# Fitting a minibinder to the helices and strands of a dehydratase domain

A surface that mixes greasy helices with exposed β-strand poses a double problem: a binder must cover nonpolar side chains without leaving nearby polar groups short of hydrogen bonds. Here that surface belonged to a FAS1-like dehydratase domain-containing protein from Streptomyces, and the binder had 94 residues. Every structure and binding verdict below came from prediction, and none was measured.

Target sequence: MAADRPSAGHVYPPTEIYEVSRAKIREFAEAIGAGSPAHVDPAAAEELGHAEVIAPATFPFLVVHRVSSRILNGPEWGLADASPVHTAQRIRPSRPVRAGDRLAVTLHVESVRRLAGRDVVQMRGEVRTEDGEHVVDTFMTFTAGGPDERKTG

Starting binder: MDRRELIERAVSEIPDPELRERVRRRGERALERIERAAAELPDPESRRRAFEINFERLMLVLYFAAEDGVDVDPLEYFDPDEYREYMRRLLRAR

The two are predicted to dock like this:
């Protein structure tokens, strides 16, 4: 018997620290076509008022995805074989992620719904530095068509 | 690098050629929609930033679709017209 799924309002413990490197920022920026020189050149970032290279605005989704994917594909949710599709829906930043940041993610289950035979889970990924400074919230929607949704004639 | 080349590069990780082509076409449709949404803004800086934000969101959807091997329509996962709210939040943060 699978465990009951977490309900809306559930909060996971903060993750282990993820350390943001210039190399990872560059790699991600290239992969998504984010061309600002502030992602690769510290002098360009300094001209924009940043002490360090900054990540693209969507970089937090990379950090959060690793955590949310693990949890949703795990035994609590039972979505592993349905390969839950998730996307960045929205961000709410306090500041850009910078190289050298040491980040923890706290996942919040915002809603859990079953809609038209699919599971729809909305989560908020709260990203803070190890010192507690808020960096960004991410908002993600996961939809998965579980195998049992195909019970038709 | 050309935006369409980036889309093609992202979906190239999908091993099934039919899924790869379907996701590529949806990615290009989403790009056109992102371009139209940005064009509605009156000033060039807002247009550029709206496009950049939404293109990054598109590429993130494609990145994860390829990693997970699933069929997606990116426009089901974000609304390009919500860029004003994101732009406003980004400007307040720095």
């Amino acid at each position: 018997m699978a465990a009951d799924r977490p309900s809306a309002g559930h909060v996971y413990p903060p993750t282990e620290i993820y350390e943001v490197s210039r190399a990872k920022i560059r790699e991600f920026a290239e992969a998504i076509g984010a061309g600002s020189p502030a992602h690769v050149d510290p002098a360009a970032a300094e001209e924009l008022g940043h002490a360090e290279v900054i990540a693209p605005a969507t970089f937090p989704f990379l950090v959060v995805h690793r955590v949310s994917s693990r949890i949703l594909n795990g035994p609590e949710w039972g979505l592993a074989d349905a390969s839950p599709v998730h996307t960045a829906q929205r961000i709410r930043p306090s500041r850009p992620v910078r190289a050298g940041d040491r980040l923890a993610v706290t996942l919040h289950v915002e809603s859990v719904r079953r809609l038209a035979g699919r599971d729809v889970v909305q989560m908020r990924g709260e990203v803070r530095t190890e010192d507690g400074e808020h960096v960004v919230d991410t908002f993600m929607t996961f939809t998965a068509g579980g195998p049992d949704e195909r019970k038709t004639g | 690098m050309d935006r369409r080349e980036l889309i093609e590069r992202a979906v190239s990780e999908i091993p099934d050629p039919e899924l790869r082509e379907r996701v590529r076409r949806r990615g290009e449709r989403a790009l056109e929609r992102i371009e139209r949404a940005a064009a509605e803004l009156p000033d060039p800086e807002s247009r550029r930033r709206a496009f950049e934000i939404n293109f990054e969101r598109l590429m993130l959807v494609l990145y994860f679709a390829a990693e997970d091997g699933v069929d997606v329509d990116p426009l089901e996962y974000f609304d390009p017209d919500e860029y004003r709210e994101y732009m406003r939040r980004l400007l307040r943060a720095r």

In the starting model, the binder's third helix lay across the target's helical residues F28, I32, T58, F61, L62 and H65. The following binder loop covered the target's strand residues V85 and T87. Each trial changed the incumbent, meaning the best design so far, and was compared with it. Changes always refer to binder residues.

## The third helix and its surroundings

Trial 1, E56K, was computed to be unfavorable. The glutamate, in the third helix, had rested against the target's I32, A34 and T58, whereas the lysine variant could not be placed reliably. Charge reversal may have mattered, although the glutamate had no salt bridge to the target to lose.

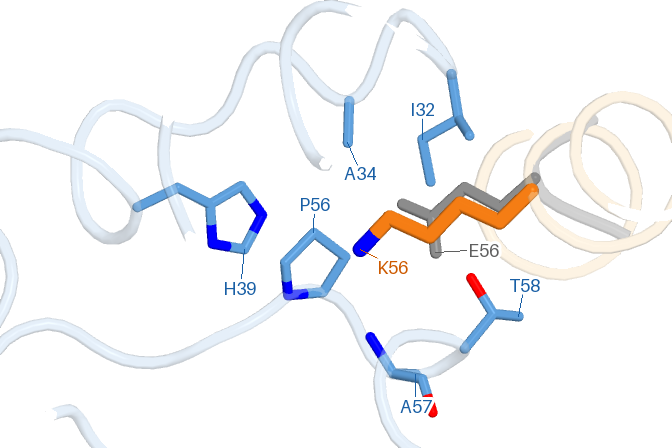
E56K overlaid on the earlier pose near target I32, A34 and T58, with the old side chain gray, the new one orange and target residues blue. Dashes in these pictures mark polar contacts in a single prediction; the text goes by what most predictions agree on, which may be fewer bonds.

In trial 2, L60F, the modelled interface deteriorated. One turn along the helix, leucine had nestled against the target's F28 and F61. A phenyl ring might seem a natural partner for these aromatics, yet no dependable binding mode emerged. Matching hydrophobicity was apparently not enough.

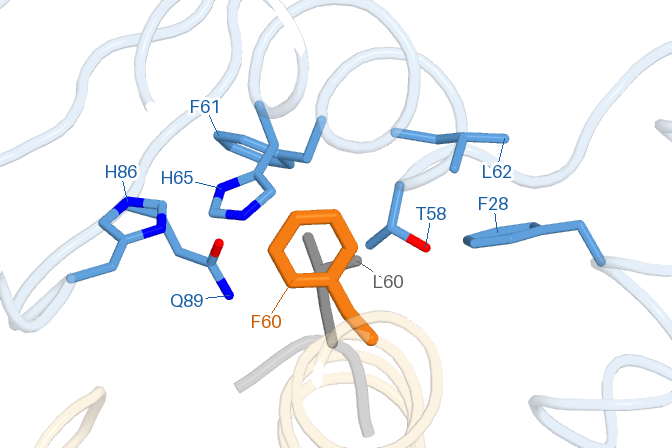
L60F among target F28, T58, F61 and Q89.

Trial 3 combined L6Q+F55W+E67V+R89S and was predicted to be harmful. L6, in the first helix, had leaned on the target's G33. In the third helix, F55 had grazed target I32 and G33, and E67 target H65. R89, in the fourth, had sat near the like-charged target R90. Serine removed that possible repulsion, but the complex became uncertain, and no single change could be blamed.

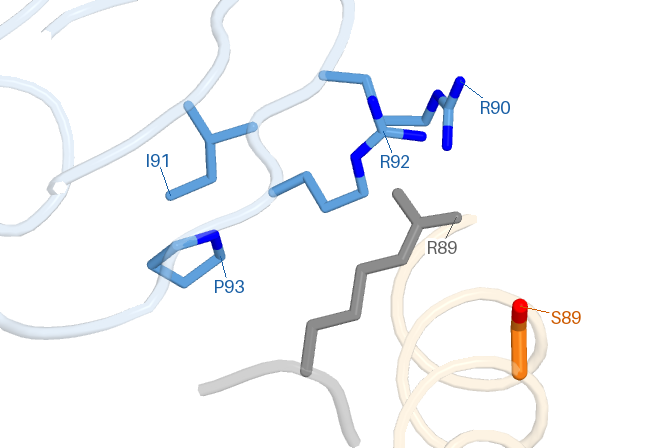
R89S overlaid on the earlier pose beside target R90, I91, R92 and P93.

Trial 4, E56R+R57Q+Y77F+Y86F, was computed to be unfavorable and gave no trustworthy pose. Besides reversing the charge at position 56 again, it altered two hydrogen-bond donors: binder R57 had bonded to the backbone of target Q89, and binder Y86 to that of Q89 and R90. The loop residue Y77, over target V85 and T87, also lost its hydroxyl. Weaker polar anchoring was a plausible cause, though not an isolated one.

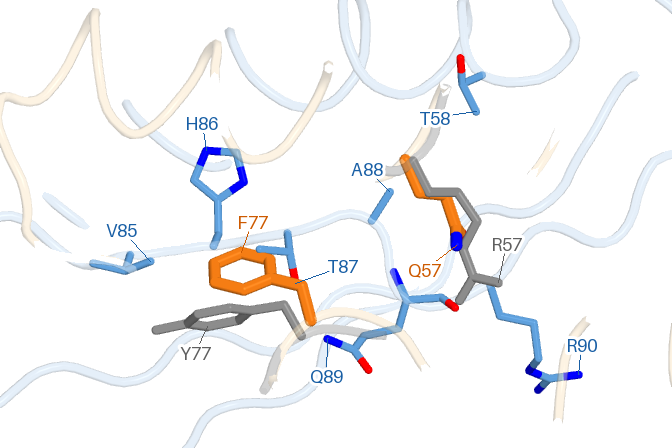
Y77F and R57Q overlaid on the earlier pose along target V85, T87, Q89 and R90.

The modelled interface deteriorated with D68N in trial 5. The aspartate, at the end of the third helix, had only brushed the target's H65 and P84, yet the asparagine variant had no well-defined placement. Since the two side chains are similar in shape, the charge may have mattered, but such faint contacts did not explain the result.

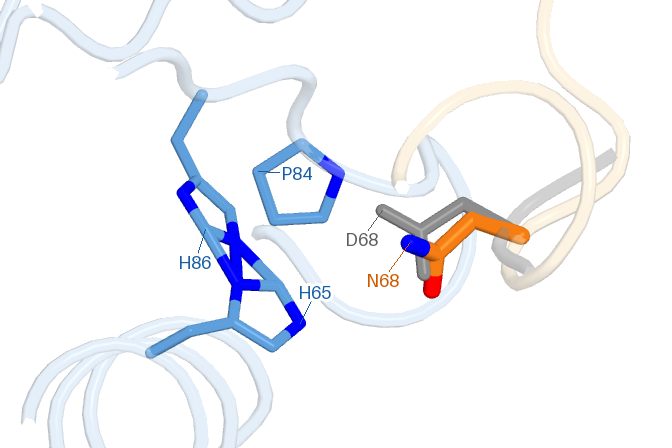
D68N overlaid on the earlier pose near target H65, P84 and H86.

## Facing the target's strand

Trial 6, V61L, was predicted to be helpful and became the incumbent. Valine in the third helix had made no lasting target contact, while the longer leucine just reached the target's V85 and H86. The binder shifted, and its E67 gained a salt bridge to target R66. Extra reach toward the strand may have helped, as may leucine's greater preference for helices.

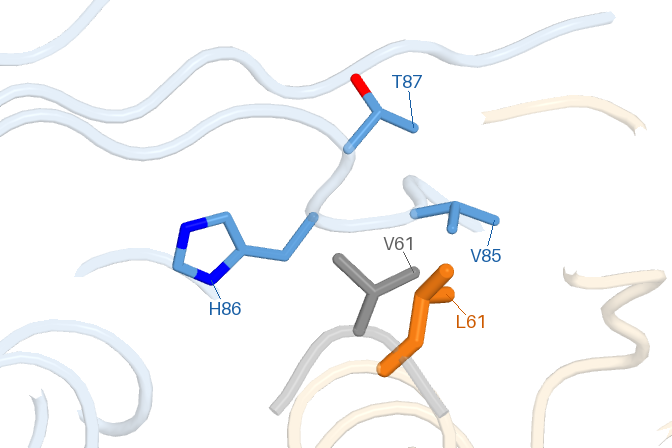
V61L facing target V85, H86 and T87.

D71H, in trial 7, was computed to be unfavorable. The loop aspartate had lightly touched the target's V85 and R150, and histidine settled against target S83 instead. As the pose moved, binder L60 lost target T58 and Q89, and binder F64 lost target H86. The peripheral gain seemed to cost more central contacts.

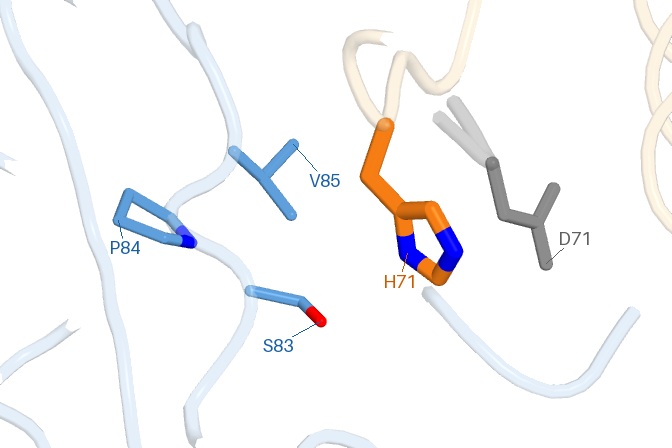
D71H near target S83, P84 and V85, with the old binder overlaid on the new pose.

With I53L in trial 8, the modelled interface improved, and the change was carried forward. Neither side chain made steady contact with the target, so the contacts offered no explanation. Replacing a β-branched residue may have steadied the third helix.

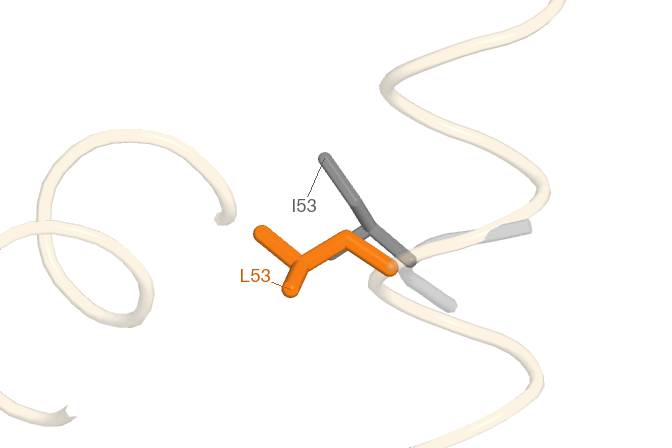
I53L, with no target residue close enough to be drawn.

Trial 9, F78W, was predicted to be harmful. The loop phenylalanine had made no persistent target contact. Tryptophan lay against the target's T58, F61, Q89 and I91 and hydrogen-bonded to the backbone of Q89, but in a different binding pose. More contacts for one residue did not add up to a better complex.

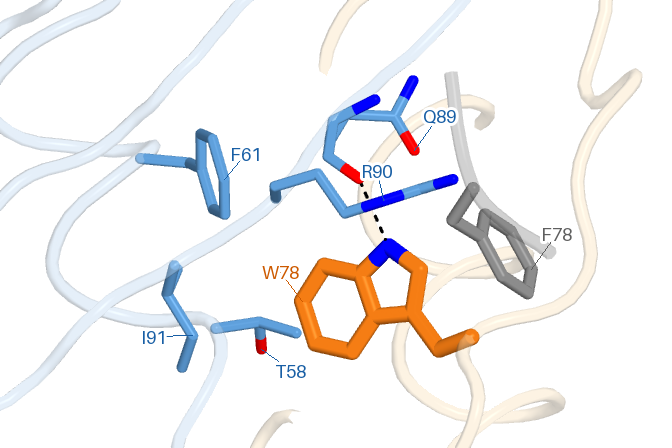
F78W beside target T58, F61, Q89 and I91, with the old binder overlaid on the new pose.

## The hydrophobic center and the adjoining loop

In trial 10, L60I+V72E+R89E+L90N, the modelled interface deteriorated sharply. Binder L60 had spanned target F28, T58 and Q89, and binder V72 had skimmed target V85. In the fourth helix, R89 had rested on target R90, and L90 on target T58. No credible pose survived. Branching at position 60 and polar groups in place of two nonpolar ones were all possible causes.

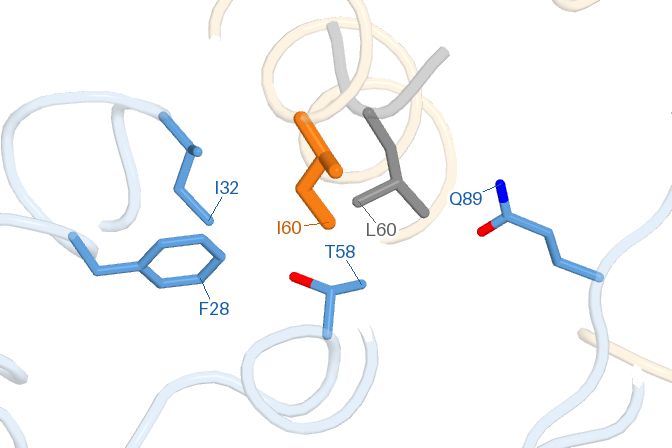
L60I near target F28, I32, T58 and Q89.

Trial 11, V23A+P42R+F64I+Y83L, was computed to be strongly unfavorable. Only position 64, in the third helix, touched the target consistently before or after. Its phenylalanine had bridged the target's F61, L62, H65 and H86, whereas isoleucine kept only H65. In the shifted pose, binder Y63 gained hydrogen bonds to target K24 and E27, and binder L60 met target F61. However, binder E56, L60 and D68 lost target A34, Q89 and S69, respectively. The missing ring was the likeliest cause, though the other changes could have disturbed the fold.

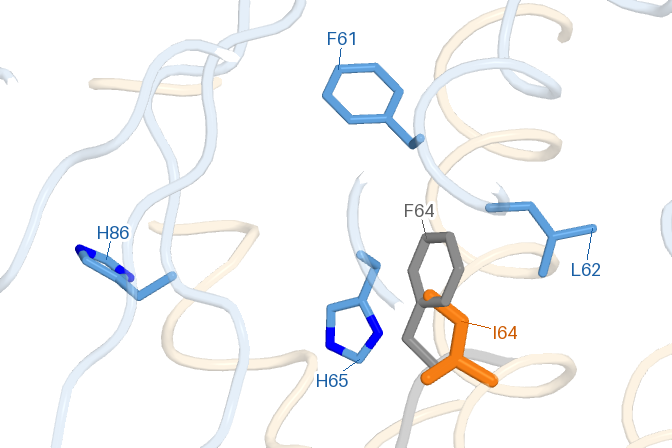
F64I facing target F61, L62, H65 and H86.

Trial 12, M59F+L60Y+F78W+R89E, was predicted to be helpful, and all four changes entered the incumbent. F59 kept methionine's contact with the target's I32. Y60 gave up target F28 for I32, retained T58 and Q89, and added a hydrogen bond to T58. Neither W78 nor E89 held a steady target contact, so position 89 no longer pressed on target R90.

The pose shifted: binder R9 bonded to the backbone of target E30, and binder L61 settled onto target V85 and T87, while binder E56 and L90 lost target A34 and T58, respectively. Tyrosine's hydroxyl might explain the contrast with L60F, but the background differed and no change was isolated. F78W, unfavorable alone, was at least tolerated in this company.

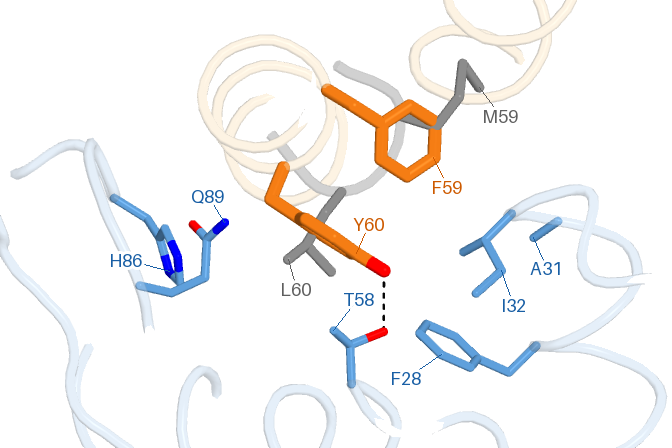
L60Y and M59F near target F28, I32, T58 and Q89.

M1F+L61V+F64Y+Y77W, in trial 13, was predicted to be very harmful. Binder M1 had touched target G33, and binder L61 had covered target V85 and T87. Binder F64 had occupied its four-residue patch, and binder Y77 had reached target V85, T87, R118 and T143. The variant could not be positioned with confidence. Undoing the earlier gain at position 61 probably contributed, and the enlarged aromatics may have crowded their sites.

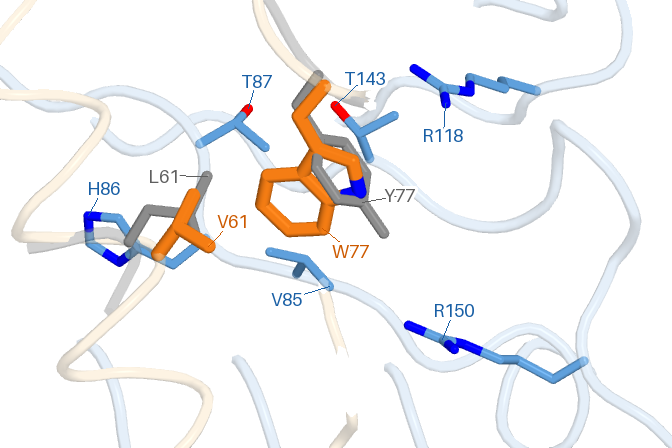
Y77W and L61V overlaid on the earlier pose near target V85, T87, R118 and T143.

Trial 14, F59I+Y60H+F64D+V70W, was computed to be markedly unfavorable, leaving no convincing complex. It replaced the binder rings that met target I32, T58 and the patch around F61 and L62. It also enlarged the loop's V70, which had only grazed target S83 and V85. Putting aspartate on a largely nonpolar patch was probably costly, since burying a charge strips away its water, but the individual effects remained unknown.

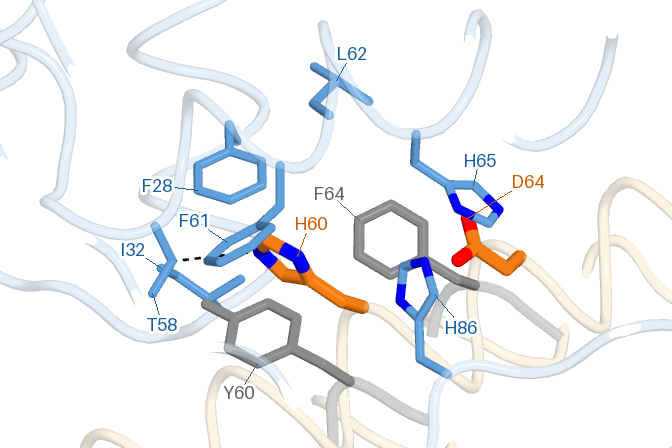
Y60H and F64D near target I32, T58, F61, L62 and H65.

The modelled interface deteriorated greatly in trial 15, with Y77Q alone. Tyrosine had lain across the target's V85, T87, R118 and T143, and glutamine made only glancing contact with the same four. A flexible amide apparently could not replace a broad ring on this strand surface.

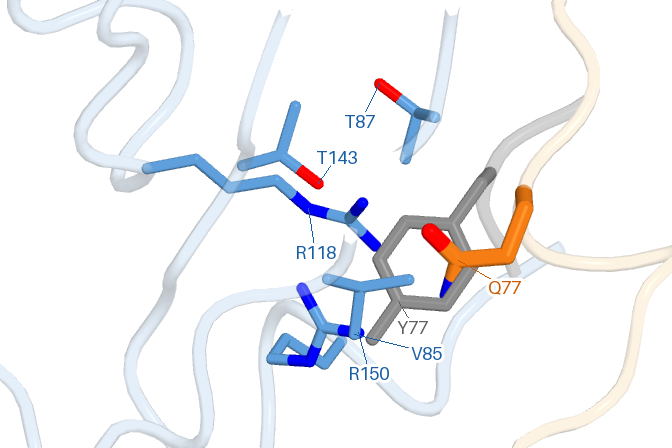
Y77Q over target V85, T87, R118 and T143.

## What this target asks of a binder

The best design was that of trial 12, carrying I53L+M59F+L60Y+V61L+F78W+R89E relative to the start. Its predicted interface was confident and far better than the original.

Final binder: MDRRELIERAVSEIPDPELRERVRRRGERALERIERAAAELPDPESRRRAFELNFERLFYLLYFAAEDGVDVDPLEYWDPDEYREYMRELLRAR

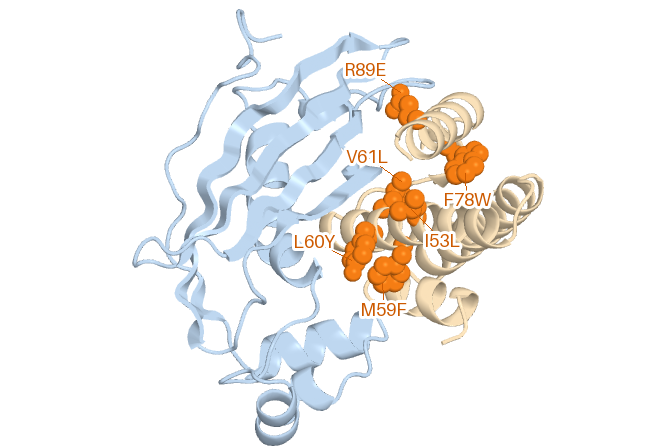
The whole final complex, with the target pale blue, the binder pale orange and side chains that differ from the start as orange spheres.

The predictions favored an aromatic face on the binder's third helix: F59 against target I32, Y60 hydrogen-bonded to target T58, Y63 against target F28 and L62, and F64 across target F61, L62, H65 and H86. Over the target's V85 and T87, they favored leucine at binder position 61 and tyrosine at 77. Single changes supported these two choices and leucine at 53, whereas F59 and Y60 were supported only as part of a group.

Polar contacts framed this core. Binder R9 and R57 bonded to the backbone of target E30 and T87, respectively, binder D68 to target H65 and S69, and the backbone of binder E76 to target R118.

The predictions argued against a positive charge at binder position 56, asparagine at 68, histidine at 71 and glutamine at 77. Less directly, they discouraged replacing F64. At position 60, they disfavored a plain phenyl ring in the starting design, while the best design held a ring that could also hydrogen-bond.